# A nanobody at the N-terminus of EutN

A methionine begins the chain of the bacterial ethanolamine utilization protein EutN, offering a binder both a flexible hydrophobic side chain and backbone groups for hydrogen bonding. EutN is the target here, and the binder is a 124-residue nanobody.

Target sequence: MQLAKVVGNVVSTSKDERLVGFKLLLIRKIDENENYIGELEIAVDTVGAGAGEVVIVVRSGGARHAAGREQAPLDAAIVGIVDTVEMEM

Starting nanobody: EVQVVESGGGLVQPGGSLRLSCAASGFDSSTVEYAIAWYRQAPGNQHERVAMIVSDGNVLYRDSVKGRFTISRDNAKNTGYLQMNSLKSEDTAVYYCATLVVHKDGGPRATYYWGQGTQVTVSS

Computed backbone of the complex, before any changes:
């Protein structure tokens, strides 16, 4: 589980039906000062993140499976937005 | 069922220190990844993120607490800590621990689990 910032959208013609309704976003890992410490990566957006938002990213077999690209760098999924967390108390 | 329990709140004078604890239980740590975050809410305000530590050890702080607060985690105990130093009256709030839990084999789905909150009051 990693911290990243959304830096843009991916224009994609994905035909995997399991990706219907998902967005592909460009992200970069950040340090505690929000400096970029990683390269551009593609992640599946599951939470409706937008450019400039700090997000929580997981790397799991589920993310690759959902993307339908087992050999591609699509092993990442956005599972949370750091500053817009719903509180169920 | 996953449970989150905060402790360590109280009343302190300005410049004082407190250490909050967040104990998470009810999951198999070999089958999940989780992040630990502290949020706070003062009366009449929205919840705001104070600090977060993710499973790779990376951290994020709200700007107003940088240099004063330190988040850490003990993975053997599934426990997070928030060391709060140089406390100010503006830090007065209910502090909530949240854990974001993702199952390693369950796909890109996450569940937030919240504690009940612990009161921190900074007053002369």
């Amino acid at each position: 589980m990693q911290l990243a910032k959304v830096v843009g959208n991916v224009v994609s013609t994905s035909k995997d039906e399991r990706l219907v309704g998902f967005k592909l976003l460009l992200i970069r890992k950040i340090d505690e000062n929000e400096n970029y410490i990683g390269e551009l990566e593609i992640a599946v957006d599951t939470v409706g993140a937008g450019a400039g938002e700090v997000v929580i990213v997981v790397r799991s077999g589920g993310a690759r499976h959902a993307a339908g690209r087992e050999q591609a760098p699509l092993d990442a999924a956005i599972v949370g937005i750091v500053d817009t967390v719903e509180m169920e108390m | 069922e996953v449970q989150v329990v905060e402790s360590g709140g109280g009343l302190v004078q300005p410049g004082g220190s407190l250490r909050l604890s967040c104990a998470a239980s009810g999951f198999d740590s070999s089958t999940v990844e989780y992040a630990i975050a502290w949020y706070r809410q003062a009366p009449g305000n929205q919840h705001e993120r104070v600090a977060m530590i993710v499973s790779d050890g990376n951290v994020l702080y709200r700007d107003s607490v940088k240099g004063r607060f330190t988040i850490s985690r003990d993975n053997a105990k599934n426990t997070g800590y928030l060391q709060m130093n140089s406390l100010k009256s503006e830090d007065t709030a209910v502090y909530y621990c949240a854990t974001l839990v993702v199952h390693k084999d369950g796909g890109p789905r996450a569940t937030y689990y919240w504690g009940q909150g612990t009161q921190v009051t900074v007053s002369s």

Residues are numbered sequentially along each chain, without an antibody numbering scheme. Every structure, gain, loss and tie described here is a computed estimate rather than a measurement.

At the start, the binder's three CDR loops gather around target M1, while its framework lies against target V82, D83, V85 and M87. Each candidate is made from, and compared with, the best design so far, called the reference.

## CDR1 and CDR2 around target M1

Is the nanobody a worse binder after Y34L/A35P than the reference is? Yes, it is predicted to bind far worse. Both original CDR1 residues only graze target M1, and the candidate has no reliable pose. Proline restricts the backbone and leucine removes an aromatic ring, so the damage may lie in the binder's own shape, with either mutation responsible.

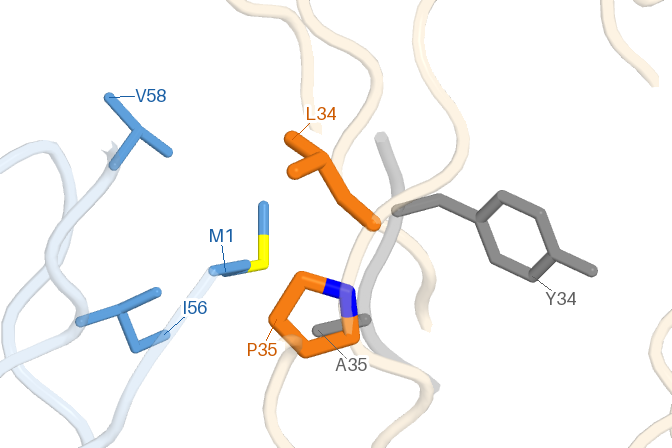
Y34L/A35P laid onto the reference pose near target M1, I56 and V58, with old side chains gray, new ones orange and target residues blue. Throughout, dashed lines are the polar contacts of just the one model drawn; the description keeps to bonds found in a majority of the models.

How would binding shift if the binder took on E33W? It is expected to weaken sharply. In CDR1, E33 lies against target M1 and hydrogen-bonds to its backbone. The tryptophan version cannot be placed with confidence, but a bulky indole seems unlikely to reproduce that polar contact.

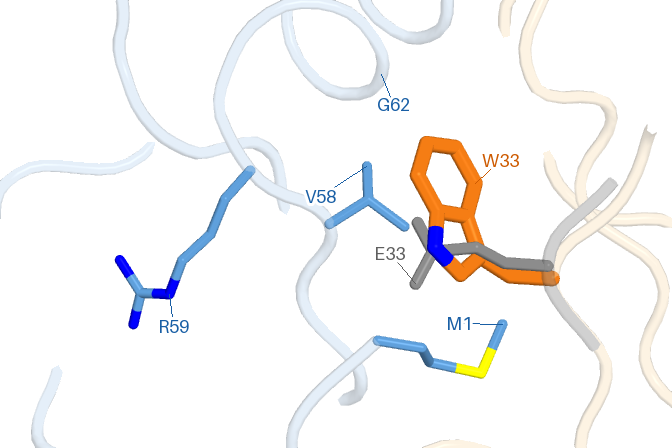
E33W beside target M1, V58, R59 and G62.

Does V54W undermine what the reference already does well? Yes, the predicted loss is large. Binder V54, in CDR2, nestles against target M1, Q2 and L3. No dependable pose emerges with tryptophan, which is plausibly too big for a space that valine fits.

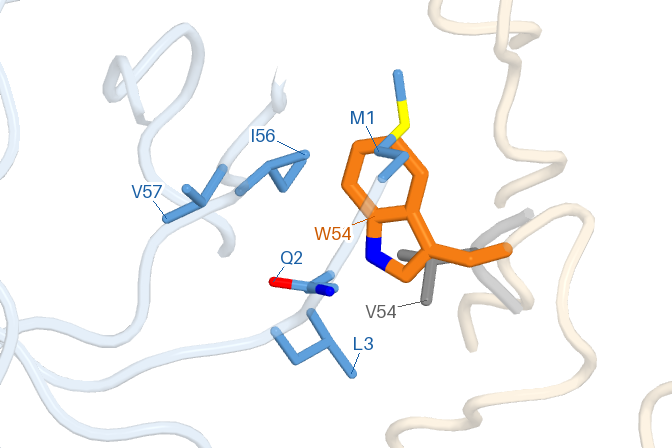
V54W laid onto the reference pose beside target M1, Q2 and L3.

## CDR3 and its neighbouring loops

What does E33A/A110V do to recognition of the target? Predicted recognition suffers badly, and the pose becomes uncertain. Alanine cannot make the side-chain hydrogen bond from binder E33 to target M1, while valine adds a branch where CDR3 residue A110 meets target V79. The missing bond is a reasonable suspect, although this pair cannot separate the two effects.

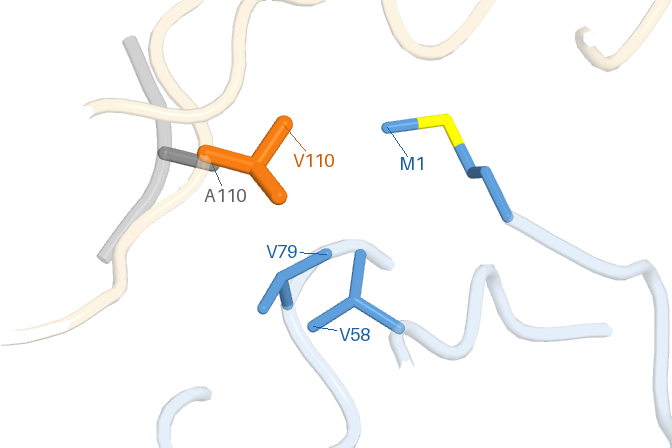
A110V laid onto the reference pose near target M1, V58 and V79.

Will the target be bound less tightly after Y112I? Yes, less tightly, according to the prediction. The ring of Y112 in CDR3 rests on target V85. A shorter, branched isoleucine may not fit in the same way, but there is no trustworthy pose to check this against.

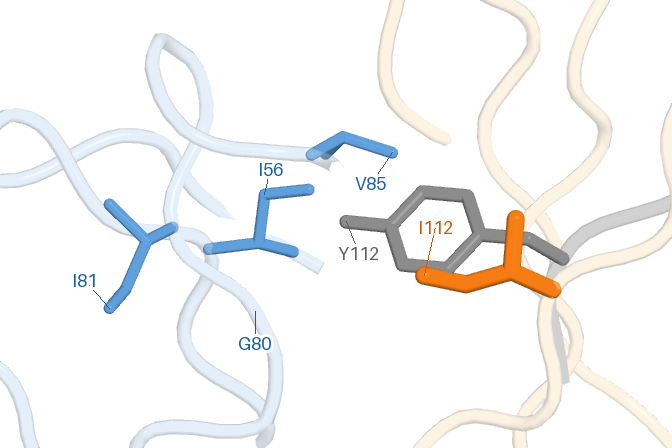
Y112I near target I56, G80, I81 and V85.

Does V54Q/L60F make a worse binder than the reference? Yes, modelled binding is much worse. In CDR2, V54 covers the first three target residues and L60 touches target E34. The pair puts a polar amide at the first site and a larger ring at the second. Either could disturb the fit, and the new contacts remain unresolved.

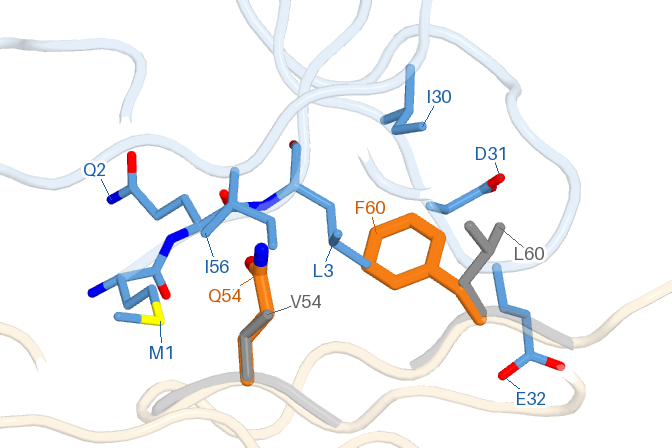
V54Q/L60F laid onto the reference pose near target M1, Q2, L3 and E32.

Which way would binding move with D56W? It is predicted to weaken greatly. Binder D56 shares a backbone-to-backbone hydrogen bond with target M1 and leans on target Q2. Tryptophan has the same backbone groups, yet yields no convincing pose, so its bulk may keep CDR2 from presenting them.

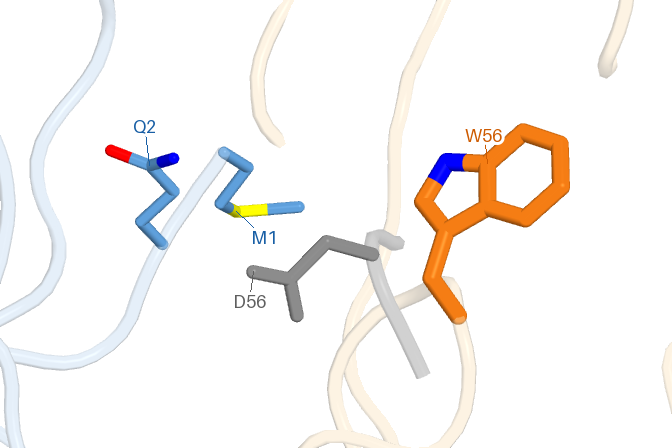
D56W beside target M1 and Q2.

Does V54A/S55D undercut the reference? Yes, computed binding falls. Alanine trims the side chain that covers target M1, Q2 and L3, and aspartate brings a charge where binder S55 hydrogen-bonds to the backbone of target M1. Both could loosen CDR2, though the candidate's placement is too uncertain to say how.

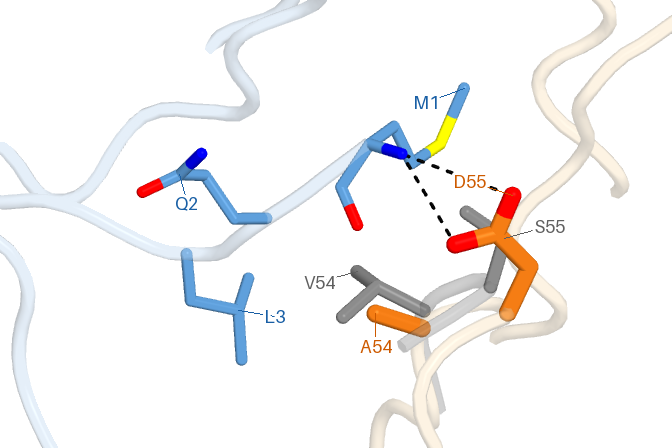
V54A/S55D beside target M1, Q2 and L3.

How well is the target recognised after E33Y/V59R? Far less well, the prediction suggests. Tyrosine replaces the glutamate bonded to target M1, and arginine replaces a CDR2 valine lying against target E32. Arginine beside an acid looks attractive on paper, but no reliable pose supports a salt bridge, and neither mutation can be blamed alone.

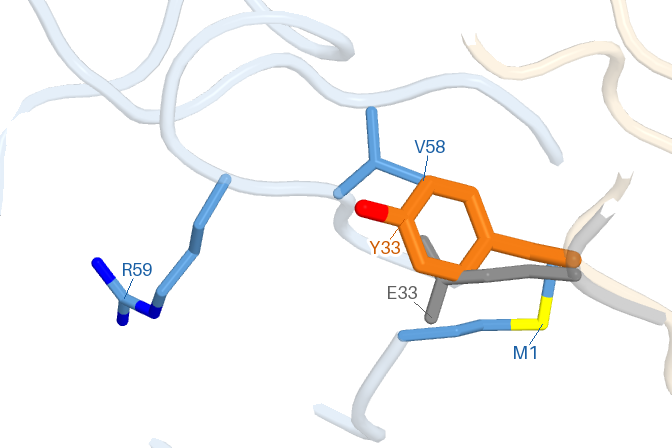
E33Y near target M1, V58 and R59.

Will the target be held less tightly after H103Y/A110L? No, it is predicted to be held more tightly, and this candidate becomes the reference. Binder L110 sits on target V79 as alanine did, while position 103 has no lasting target contact before or after. Leucine may cover the hydrophobic surface more fully, though an indirect contribution from Y103 is possible. The gain comes despite binder Y39 losing its hydrogen bond to target V82, P108 leaving target T46, and Y112 leaving target V85.

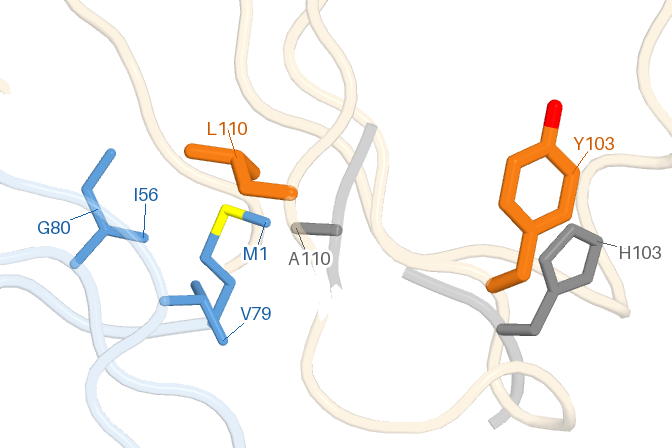
H103Y/A110L with target M1, I56, V79 and G80.

## CDR2 beside target L3 and the acidic loop

Is the nanobody a worse binder after L60R? Yes, its predicted binding is worse. In the current reference, L60 contacts target L3, E32 and V82. Arginine keeps target V82, reaches the target's own V54 and forms salt bridges with target E34 and D83. Binder R49 and Y96 also gain contacts. Exposed salt bridges often repay little of the cost of shedding water, so they may not make up for leucine's fit against target L3.

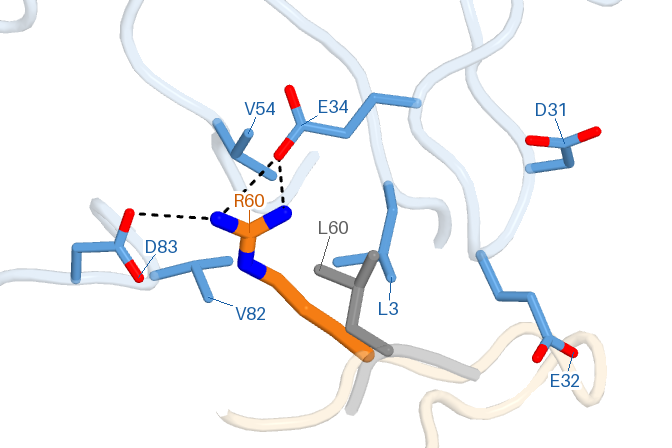
L60R among target L3, E32, E34, V82 and D83.

How would binding respond to N58G? It is expected to strengthen, and the mutation joins the reference. Binder N58 touches target L3 and D31 and hydrogen-bonds to the backbone of target I30. Glycine merely brushes target L3, while binder V54 picks up a contact with target Q2. The lost contacts do not explain a gain, but glycine may relieve crowding or let CDR2 turn with less strain.

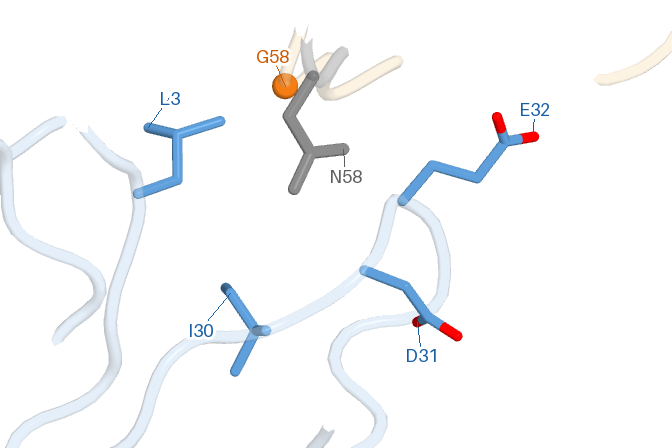
N58G near target L3, I30, D31 and E32.

Does S55G/Y112W undermine the reference's hold? Yes, the modelled hold weakens. Binder Y112 has no steady partner here, whereas tryptophan reaches target I56 and V85. Binder V54 and L100 also meet target I56, and Y39 regains its bond to target V82. However, glycine gives up the hydrogen bond from S55 to target M1, and binder P108 leaves target A66. That lost bond may outweigh the added packing, although neither mutation is tested alone.

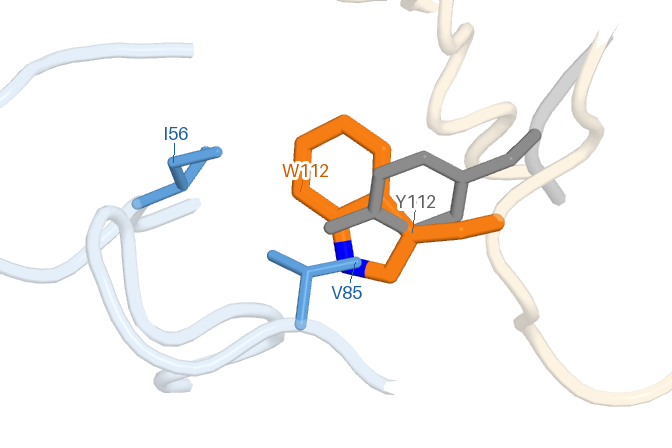
Y112W with target I56 and V85.

What is the effect of G58F on recognition? Predicted recognition suffers severely. Where glycine skims target L3, phenylalanine reaches target I37. Binder D56 loses both its backbone bond to target M1 and its salt bridge with target K29, and binder V54 slips off target Q2. The ring appears to displace CDR2, at a cost that new contacts from binder Y39 and P108 do not recover.

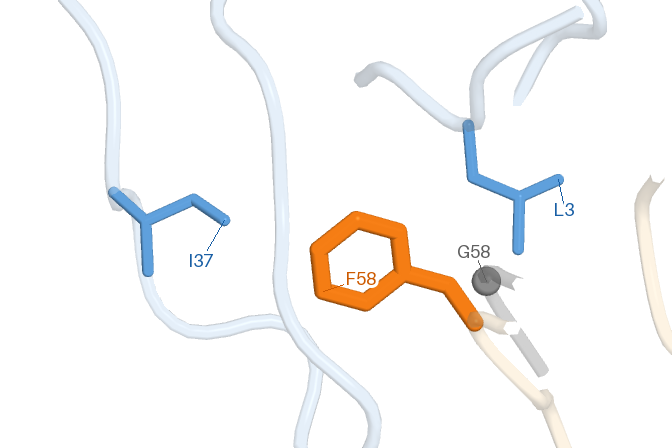
G58F with target L3 and I37.

Will binding be looser after L60E? Yes, it is computed to be much looser, with no credible pose. Binder L60 lies among target L3, V82 and E32, so glutamate would bring a negative charge to two hydrophobic side chains and another acid. Together with L60R, this suggests that the site prefers leucine to a charge of either sign.

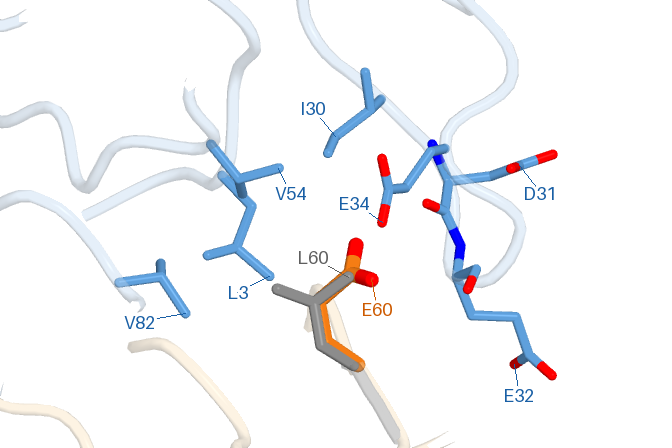
L60E laid onto the reference pose among target L3, E32, E34 and V82.

## From the target's N-terminus to its C-terminal stretch

Is the binder worse than the reference after I36T/V54A? Yes, it is predicted to be far worse. Binder position 36 makes no steady target contact with either side chain, while A54 scarcely reaches target M1, Q2 and L3, which valine covers. Binder Y39 gains a bond to target V82, and P108 leaves target A66. Lost packing at position 54 would also fit the V54A/S55D result, but threonine could separately unsettle the nanobody's fold.

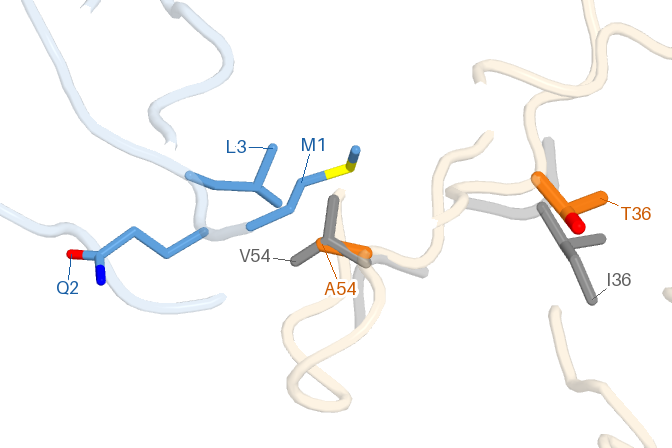
I36T/V54A with target M1, Q2 and L3.

How would binding shift with E33Y alone? The prediction is a steep drop. Tyrosine still lies against target M1 and adds target V58, but glutamate's hydrogen bond to the M1 backbone disappears. Every candidate that replaces binder E33 fares much worse, which suggests that this bond is worth more than extra packing.

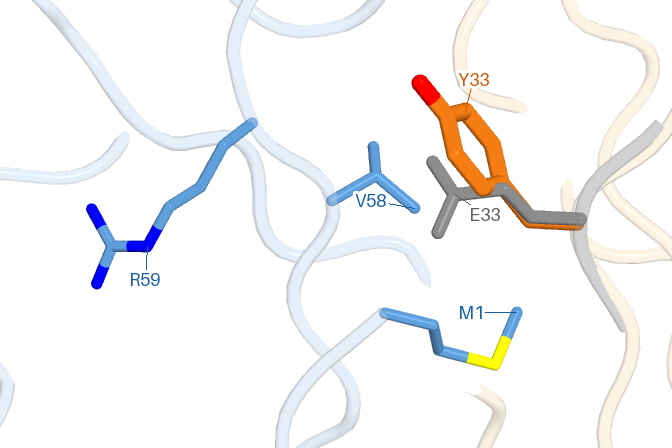
E33Y beside target M1, V58 and R59.

Does L110I erode what the reference does well? No, it keeps pace in predicted binding, and the reference retains leucine. Isoleucine preserves the contact with target V79 and also touches target I56, to no evident advantage. This patch seems to accept either shape of medium-sized hydrophobic side chain.

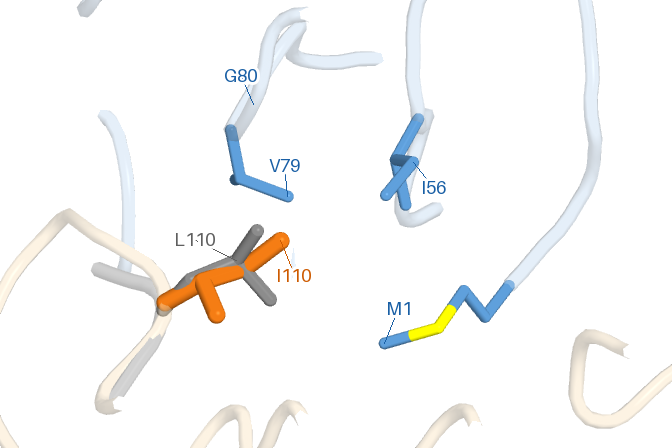
L110I near target M1, I56, V79 and G80.

How does Y112E affect recognition of the target? Predicted recognition improves, and the candidate becomes the reference. Tyrosine has no steady contact here, and glutamate only grazes target V85 and E86. Nearby, binder Y39 gains a hydrogen bond to the backbone of target V85 and H47 meets target E86, while binder L100 gains and W114 loses contact with target V85. The benefit may come from these neighbours settling differently. The earlier Y112I differs in context as well as chemistry, since it removes a tyrosine that still rests on target V85.

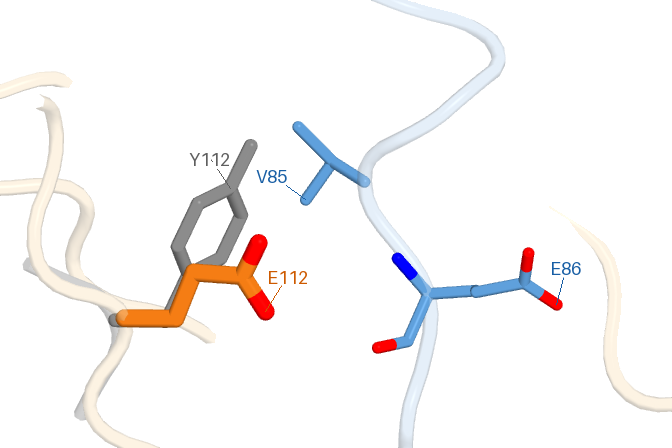
Y112E beside target V85 and E86.

## The whole interface

The best design overall carries N58G/H103Y/A110L/Y112E. It is predicted to bind far better than the start, with moderate confidence in the modelled interface.

Final nanobody: EVQVVESGGGLVQPGGSLRLSCAASGFDSSTVEYAIAWYRQAPGNQHERVAMIVSDGGVLYRDSVKGRFTISRDNAKNTGYLQMNSLKSEDTAVYYCATLVVYKDGGPRLTEYWGQGTQVTVSS

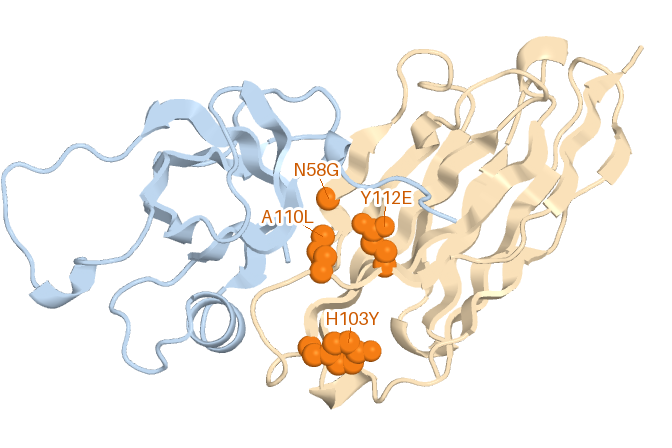
The final complex, with the target pale blue, the binder pale orange and side chains that differ from the start as orange spheres.

The predictions favor a close fit around target M1. Binder E33, S55 and D56 hydrogen-bond to its backbone, and D56 also pairs with target K29. A compact valine at binder position 54 covers target M1, Q2 and L3. Further along CDR2, they favor glycine at 58 and leucine at 60, the latter against target L3 and V82.

In CDR3, leucine or isoleucine at 110 suits target V79, though both are seen only alongside Y103. Glutamate is favored at 112 in the final setting, where binder Y39, H47, L100 and W114 line the target from V85 to M87. Binder M52 against target I56 and V82, and the salt bridge from R49 to target D83, also belong to the modelled interface, but no candidate tests them.

The predictions argue against aromatic bulk at binder positions 33, 54, 56 and 58, and against charge at 60. Less directly, paired mutations caution against shrinking V54, replacing S55 or placing proline at 35. Above all, they favor keeping the hydrogen bonds to the target's first residue over trading them for contacts elsewhere.